The surface this nanobody covers is almost entirely helical, a mix of histidines, charged side chains and hydrophobic patches. It belongs to an HTH arsR-type domain-containing protein from Armatimonadota.

Target sequence: MNDIVLLGKALSDPTRVRILHALLHSDLCVCEMVDALELGQSTLSAHLQTIRQAGIVETSRRHKMVSYSLAEEARQLIAPIFRLSEPALSADHRLTRDCSRIQERLGLRSHGQCIYGPGQLDRGEDTKK

Starting nanobody: QVQLVESGGGLVQAGGSLRLSCAASGLTFFGARMGWFRQAPGKEREFVAAIRYSGSTYYADSVKGRFTISRDNSKNTQYLQMNSLKPEDTAVYYCAAILYPSSDYGEDFDYWGQGTQVTVSS

Computed backbone of the complex, before any changes:
Amino acid sequence: MNDIVLLGKALSDPTRVRILHALLHSDLCVCEMVDALELGQSTLSAHLQTIRQAGIVETSRRHKMVSYSLAEEARQLIAPIFRLSEPALSADHRLTRDCSRIQERLGLRSHGQCIYGPGQLDRGEDTKK
Amino acid sequence: QVQLVESGGGLVQAGGSLRLSCAASGLTFFGARMGWFRQAPGKEREFVAAIRYSGSTYYADSVKGRFTISRDNSKNTQYLQMNSLKPEDTAVYYCAAILYPSSDYGEDFDYWGQGTQVTVSS
Repeated sequence: MNDIVLLGKALSDPTRVRILHALLHSDLCVCEMVDALELGQSTLSAHLQTIRQAGIVETSRRHKMVSYSLAEEARQLIAPIFRLSEPALSADHRLTRDCSRIQERLGLRSHGQCIYGPGQLDRGEDTKK
Repeated sequence: QVQLVESGGGLVQAGGSLRLSCAASGLTFFGARMGWFRQAPGKEREFVAAIRYSGSTYYADSVKGRFTISRDNSKNTQYLQMNSLKPEDTAVYYCAAILYPSSDYGEDFDYWGQGTQVTVSS
């Protein structure tokens, strides 16, 4: 019973849905989520606390940055919900933008690790070398 | 919305090689399970290869050792490298994906490409 309630709480906010959507497909550092989802760090931290208290994510520490991943059991519960919602998710411009920005951040990793902090990227042609 | 577009098909002599590409557009993720299927004339569509969201790969017995599936996360694209091609490999090849797999195993695919023809002459 409690696991279902906490899952419901985690999913009851558009920003938390965006965070969980991003984590379904890749582990992400806090810096990557701040930048990709275009959230303030304090706002992101509050949402991640709610998600973490639900037991949905696991964390690890790298270079003062916290990396978040979905717990495997939580993935098994969350993925079917997103799959059933797939037509609405595929039409959502915010999620499409989120995915594009995440893809950019993942392409900039060094040795599989995040090396750019929040706001260190200039979007567009100027961010290429 | 989500679209899968195959390319790289064509005519090749037996023993030759081809590399198929599948580019995804719309809402796409590195974590999706992606795969290749093929259908020869008069036959049922059959599984060829898949890459799981974990990155592990699996293959049909008929192509093991000859075909390699891979993906490029920066381009949102997957590839099927086909070596040592045989006339029996002649088919339309389809890219497939499921965006929200609940596990690494056994789920049907939700999105399909239009297919690309591969013809292997003897």

All structures and binding effects here are computed, so however believable they seem, none has been measured. Residues are numbered sequentially along each chain, not by an antibody scheme. Every mutation is in the nanobody, and each mutant is built on and compared with the baseline, the best design so far.

What does Tyr100Phe do? In CDR3, Tyr100 hydrogen-bonds to the target's His21 and lies against that residue, Phe82, Arg83, Glu86 and Leu89.

Prediction: The mutation is predicted to be harmless, with no real gain either, so the baseline stays. Phenylalanine gives up the hydrogen bond but keeps the same neighbours and adds the target's Leu24 and His25. The ring seems to matter more than its hydroxyl.

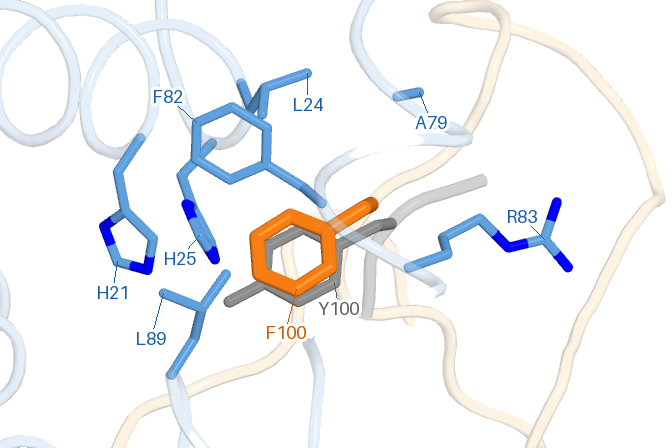
Tyr100Phe near the target's His21, Phe82, Arg83 and Leu89, with the old side chain gray, the new one orange and target residues blue. Each close-up shows one of several predicted models, with close polar atoms joined by dashes; a bond that most other predictions lack is treated as absent in the text.

How does Phe29Gly fare? This CDR1 ring rests on the target's His21, His25 and Cys99, and glycine has no side chain.

Prediction: Computed binding is about the same, and the baseline is unchanged. Gly29 only grazes the target's His25. The contacts do not explain why losing a whole ring costs so little.

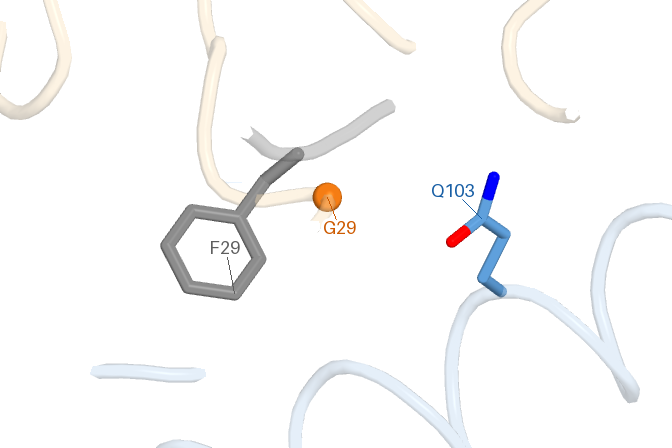
Phe29Gly with the target's Gln103, the old binder superimposed on the new pose.

What follows from Asp110His? Asp110 in CDR3 forms a salt bridge with the target's Arg83, but also sits near the like charge of its Glu86.

Prediction: Predicted affinity is lower, and the mutant has no reliable pose. Histidine is mostly neutral, so the lost attraction to the arginine probably outweighs any relief from the glutamate.

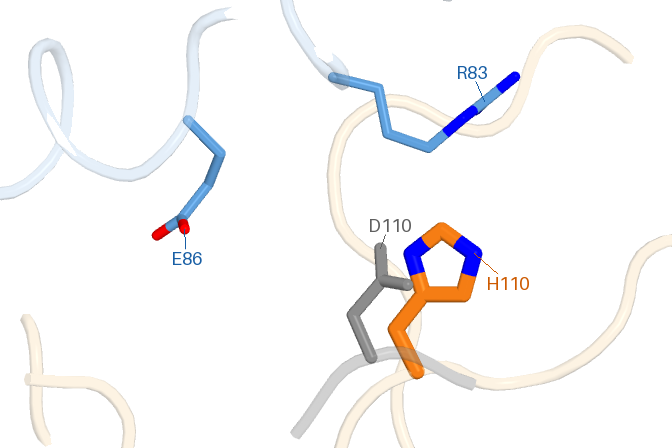
Asp110His beside the target's Arg83 and Glu86.

What about Phe29Tyr/Asp110Tyr? One adds a hydroxyl to the ring touching the target's His21, His25 and Cys99, while the other replaces the acid paired with its Arg83.

Prediction: The pair is predicted to be very harmful, and the complex cannot be modelled with confidence. Losing the salt bridge is a plausible cause, but this mutant cannot separate the two mutations.

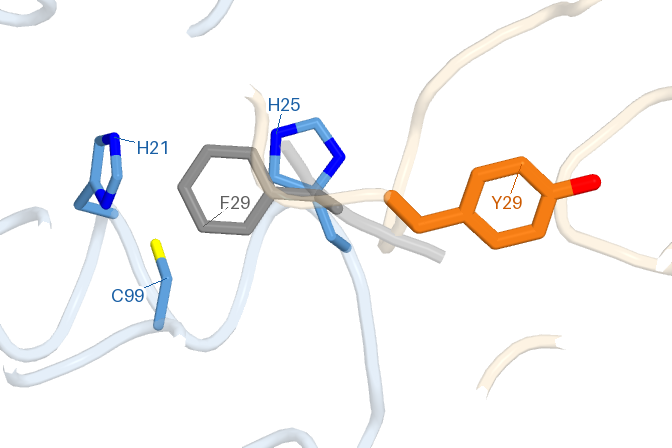
Phe29Tyr near the target's His21, His25 and Cys99, the mutant overlaid on the earlier pose.

Where does Phe30Trp lead? Phe30 in CDR1 leans on the target's Leu106, and tryptophan offers a larger ring system.

Prediction: Computed binding goes up, and this mutant becomes the baseline. Trp30 itself only brushes the target's His25. Elsewhere, the binder's Tyr53 gains contact with the target's Ile102, and the backbone of its Tyr100 hydrogen-bonds to the target's Arg83. The benefit may come from a resettling of the loops.

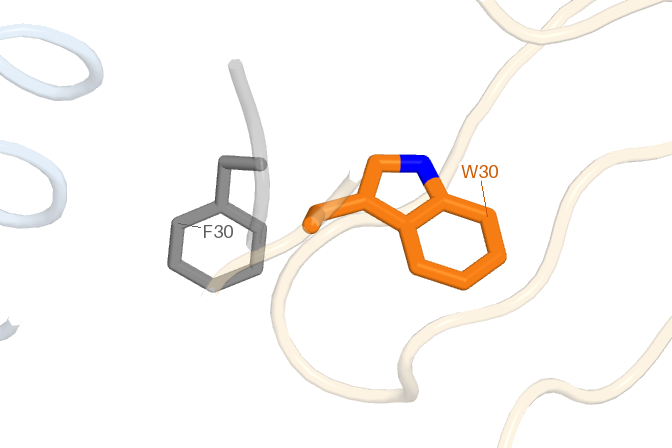
Phe30Trp, with the old binder superimposed on the new pose and no target residue close enough to draw.

What is the effect of Leu99Tyr? The binder's Leu99, in CDR3, lies against the target's Glu86.

Prediction: Affinity is predicted to be much lower, so leucine stays. No dependable pose emerges to show why. The longer, stiffer side chain may be hard to accommodate with the loops as they stand in this baseline.

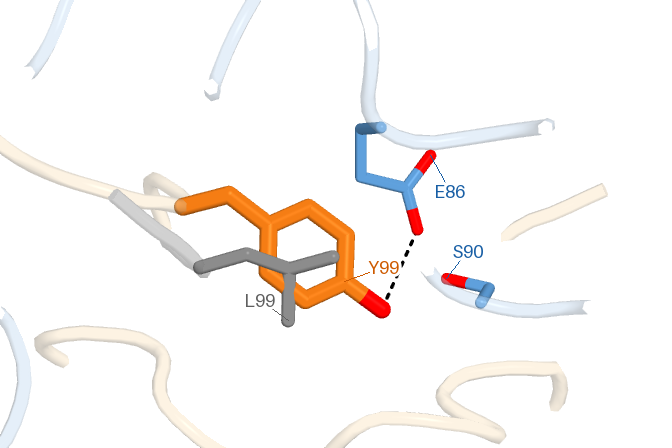
Leu99Tyr next to the target's Glu86 and Ser90.

How does Tyr100Leu compare? The tyrosine now touches the target's His21, His25, Phe82, Glu86 and Leu89, with hydrogen bonds to His21 and, through its backbone, Arg83.

Prediction: Computed binding goes down sharply, and the mutant's placement is uncertain. Since phenylalanine was tolerated, the missing hydroxyl is unlikely to be the cause. A short, branched side chain probably cannot fill the space that a flat ring does.

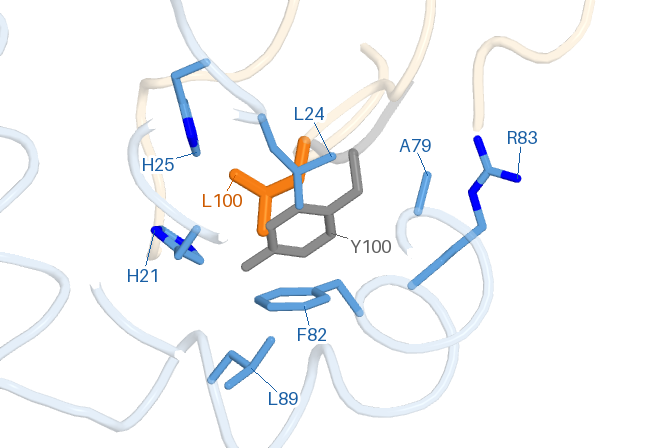
Tyr100Leu among the target's His21, Leu24, Phe82 and Leu89, the mutant overlaid on the earlier pose.

What does Asp110Tyr do by itself? The aspartate still pairs with the target's Arg83, close to its Glu86.

Prediction: It is predicted to be very harmful, leaving no trustworthy pose. This mutation could therefore account for the earlier double mutant, although the baseline differs. Both histidine and tyrosine fall short here, which suggests a need for a small, negatively charged side chain.

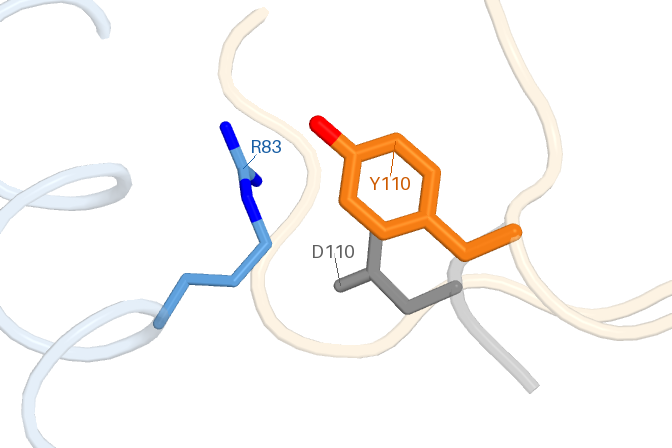
Asp110Tyr facing the target's Arg83.

What happens with Ile98Val? This CDR3 isoleucine makes only glancing contact with the target's Arg83, and valine is one carbon smaller.

Prediction: Predicted affinity is lower. Valine grazes the same arginine, but the binder's Tyr53 loses its packing against the target's His25 and Ile102. The binder's Arg52 also nears the like charge of the target's Arg75, while Trp30 picks up the target's Gln103. Ile98 may act indirectly, by supporting the loops.

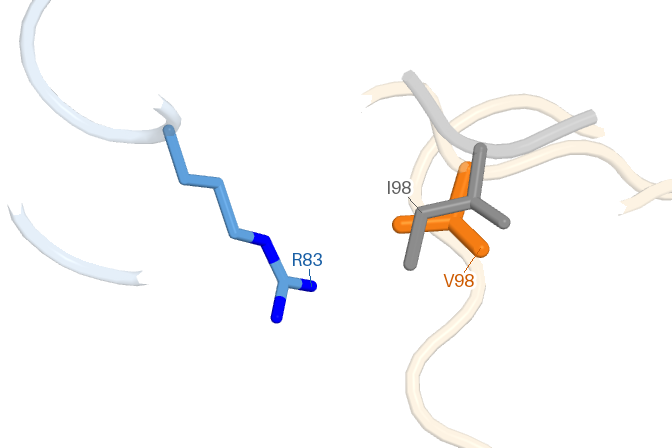
Ile98Val near the target's Arg83.

How does Pro101Tyr turn out? Pro101 in CDR3 lightly touches the target's Arg75, Ala79 and Arg83.

Prediction: Computed binding goes down steeply, with no convincing pose. Proline restricts the backbone and may hold the neighbouring Tyr100 in place. Tyrosine could also simply be too large here.

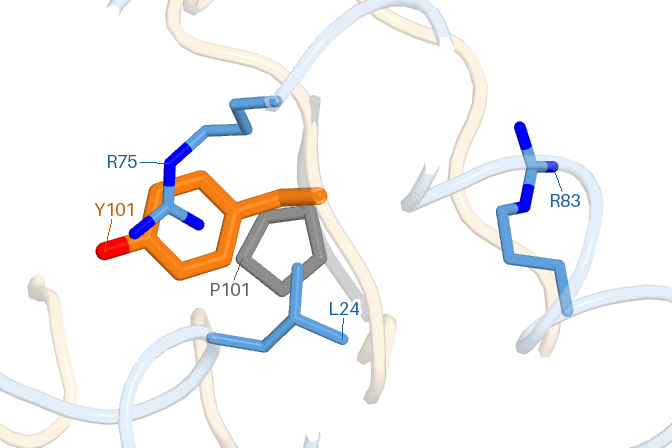
Pro101Tyr with the target's Leu24, Arg75 and Arg83.

What comes of Ala32Trp/Tyr111Leu? Ala32 in CDR1 sits against the target's His25, while Tyr111 in CDR3 rests on its Glu86 and hydrogen-bonds to it.

Prediction: Together they are predicted to be very harmful, and the binder cannot be placed reliably. Tryptophan may crowd the histidine, and leucine cannot donate a side-chain hydrogen bond to the glutamate. Either or both could be responsible.

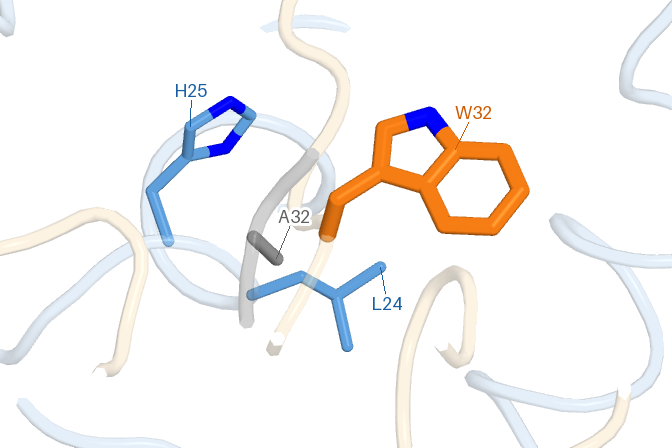
Ala32Trp beside the target's Leu24 and His25.

What does Tyr53Asn change? This CDR2 tyrosine spans the target's His25, Ile102, Gln103 and Leu106, and hydrogen-bonds to the backbone of its Cys99.

Prediction: The mutant's predicted affinity is lower. Asn53 touches the target's His25 and hydrogen-bonds to its backbone, but no longer reaches the helix bearing Ile102 and Leu106. The binder's Tyr111 also loses its packing on the target's Glu86, though the binder's Asp110 moves away from that like charge. A small polar group seems a poor substitute for a ring over this partly hydrophobic patch.

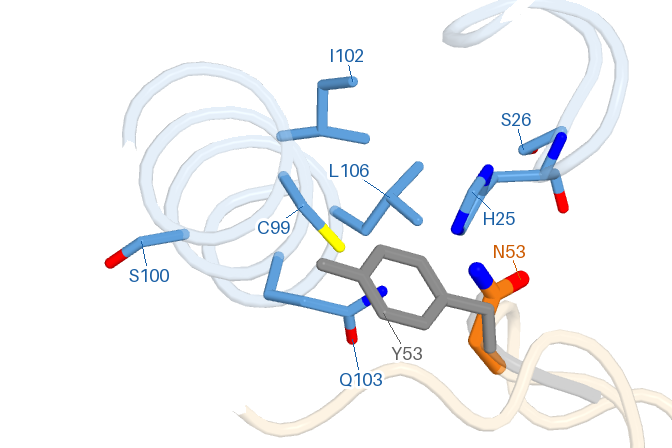
Tyr53Asn amid the target's His25, Cys99, Ile102, Gln103 and Leu106.

How does Leu99Trp fare? It puts the largest side chain in place of the leucine touching the target's Glu86.

Prediction: Computed binding goes down. Trp99 reaches the target's Ser90 as well as Glu86, and the binder's Trp30 and Ile98 gain contact with the target's Cys99 and Arg83, respectively. However, the binder's Thr28 leaves the target's Ser90 and Thr96, and its Tyr53 leaves the target's Ile102. In this baseline, the extra bulk seems to displace other useful contacts.

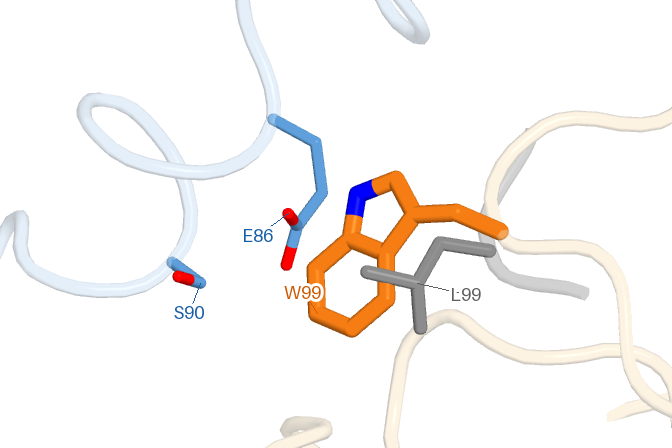
Leu99Trp alongside the target's Glu86 and Ser90.

What about Asp104Ser? Asp104 in CDR3 makes a salt bridge with the target's Arg75, and serine is uncharged.

Prediction: The mutation is predicted to be helpful and joins Trp30 in the baseline. Ser104 hydrogen-bonds to the target's Glu72 through both side chain and backbone. A hydroxyl can donate to this glutamate, which an aspartate would tend to repel. That apparently outweighs the lost salt bridge, the approach of the binder's Arg52 to the target's Arg75, and the loss of Thr28 and Tyr53 contacts with the target's Ser90 and Ile102, respectively.

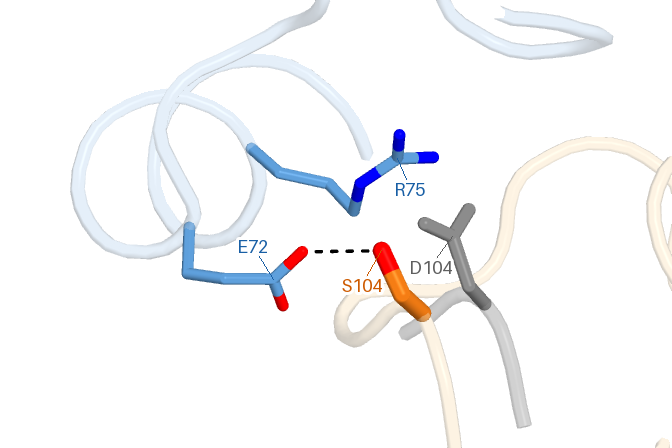
Asp104Ser near the target's Glu72 and Arg75.

Where does Gly31Ala/Leu99Tyr lead? Gly31 in CDR1 just skims the target's His25, and Leu99 still lies on its Glu86.

Prediction: Predicted affinity is higher, and both mutations are carried forward. Ala31 remains in light contact with the target's His25, while Tyr99 rests on its Glu86 and Ser90. Leu99Tyr alone was very harmful in the earlier prediction, so context evidently matters. Alanine may stiffen CDR1, or Ser104 may have changed how CDR3 sits, and neither mutation in the pair can take sole credit.

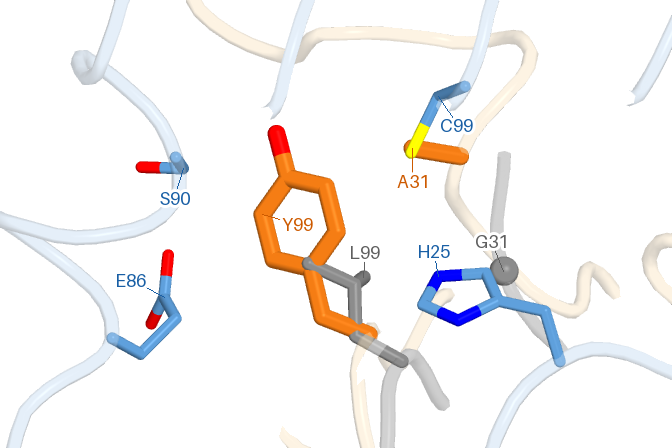
Gly31Ala/Leu99Tyr with the target's His25, Glu86, Ser90 and Cys99.

What is the effect of Tyr100His? The tyrosine hydrogen-bonds to the target's His21 and nestles among that residue, His25, Phe82, Arg83, Glu86 and Leu89.

Prediction: Computed binding goes down a long way, and no credible pose is found. Histidine is aromatic, but smaller and more polar. Taken with phenylalanine and leucine, this suggests that the site needs a broad, largely nonpolar ring.

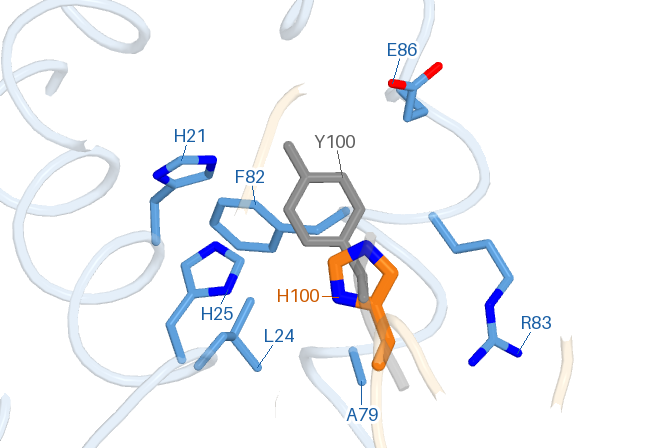
Tyr100His surrounded by the target's His21, His25, Phe82, Arg83 and Glu86.

What does Ser104Thr do? The serine's backbone and side chain hydrogen-bond to the target's Glu72, and threonine adds a methyl group.

Prediction: It is predicted to be helpful, making this mutant the baseline. Thr104 keeps the bonds to the target's Glu72 and also hydrogen-bonds to its Arg75. The branched side chain may hold the hydroxyl where it can serve both partners.

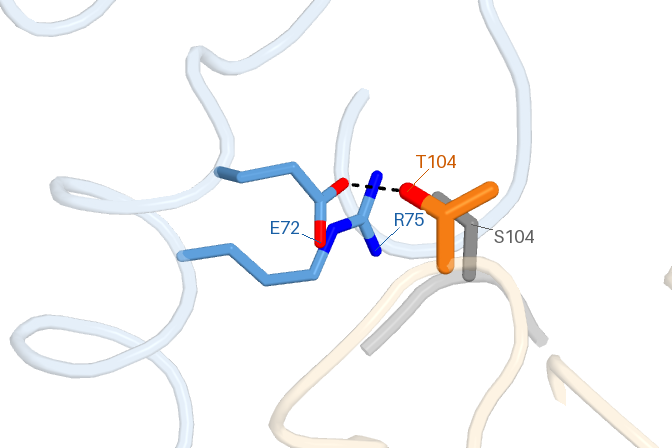
Ser104Thr beside the target's Glu72 and Arg75.

How does Trp30Phe turn out? It restores the starting residue where tryptophan now touches the target's Gln103 and makes a backbone hydrogen bond to its His25.

Prediction: Computed binding goes up, and the mutation is kept. Phe30 settles against the target's His25, Cys99, Ile102, Gln103 and Leu106, a much wider patch than it touched at the start. Tryptophan was favored earlier, so the intervening mutations have probably shifted the fit to suit the smaller ring.

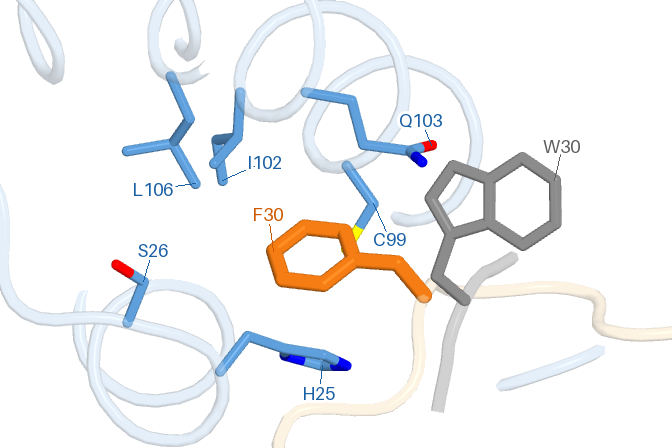
Trp30Phe among the target's His25, Cys99, Ile102, Gln103 and Leu106.

This last mutant is the best design overall. It differs from the start by Gly31Ala/Leu99Tyr/Asp104Thr, its predicted affinity is far higher, and its interface is modelled with confidence.

Final nanobody: QVQLVESGGGLVQAGGSLRLSCAASGLTFFAARMGWFRQAPGKEREFVAAIRYSGSTYYADSVKGRFTISRDNSKNTQYLQMNSLKPEDTAVYYCAAIYYPSSTYGEDFDYWGQGTQVTVSS

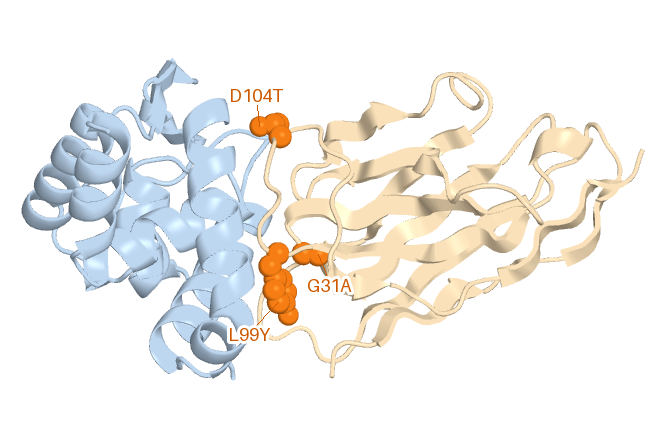
The whole final complex, with the target pale blue, the binder pale orange and the side chains that differ from the start as orange spheres.

For this target, the predictions favor aromatic packing flanked by well-matched polar groups. Binder position 100 needs tyrosine or phenylalanine against the target's His21, Phe82 and Leu89. The binder's Phe30 and Tyr53 cover the helix carrying the target's Gln103 and Leu106. Phe29 also packs widely in the final model, although it was dispensable at the start. The best residues at binder positions 30 and 99 depend on their surroundings, with Tyr99 favored only in a design carrying Ala31.

On the polar side, the predictions favor aspartate at binder position 110, facing the target's Arg83, which the binder's Asp108 and Ser102 also engage in the final model. Position 104 prefers a small hydroxyl side chain, ideally threonine, next to the target's Glu72. The binder's Tyr111 supplies a hydrogen bond to the target's Glu86.

In the binder, the predictions argue against leucine or histidine at 100, uncharged rings at 110, asparagine at 53, tryptophan at 99 and the Ala32Trp/Tyr111Leu pair. They also favor keeping Ile98 and Pro101, which hardly touch the target but may shape the loop that does.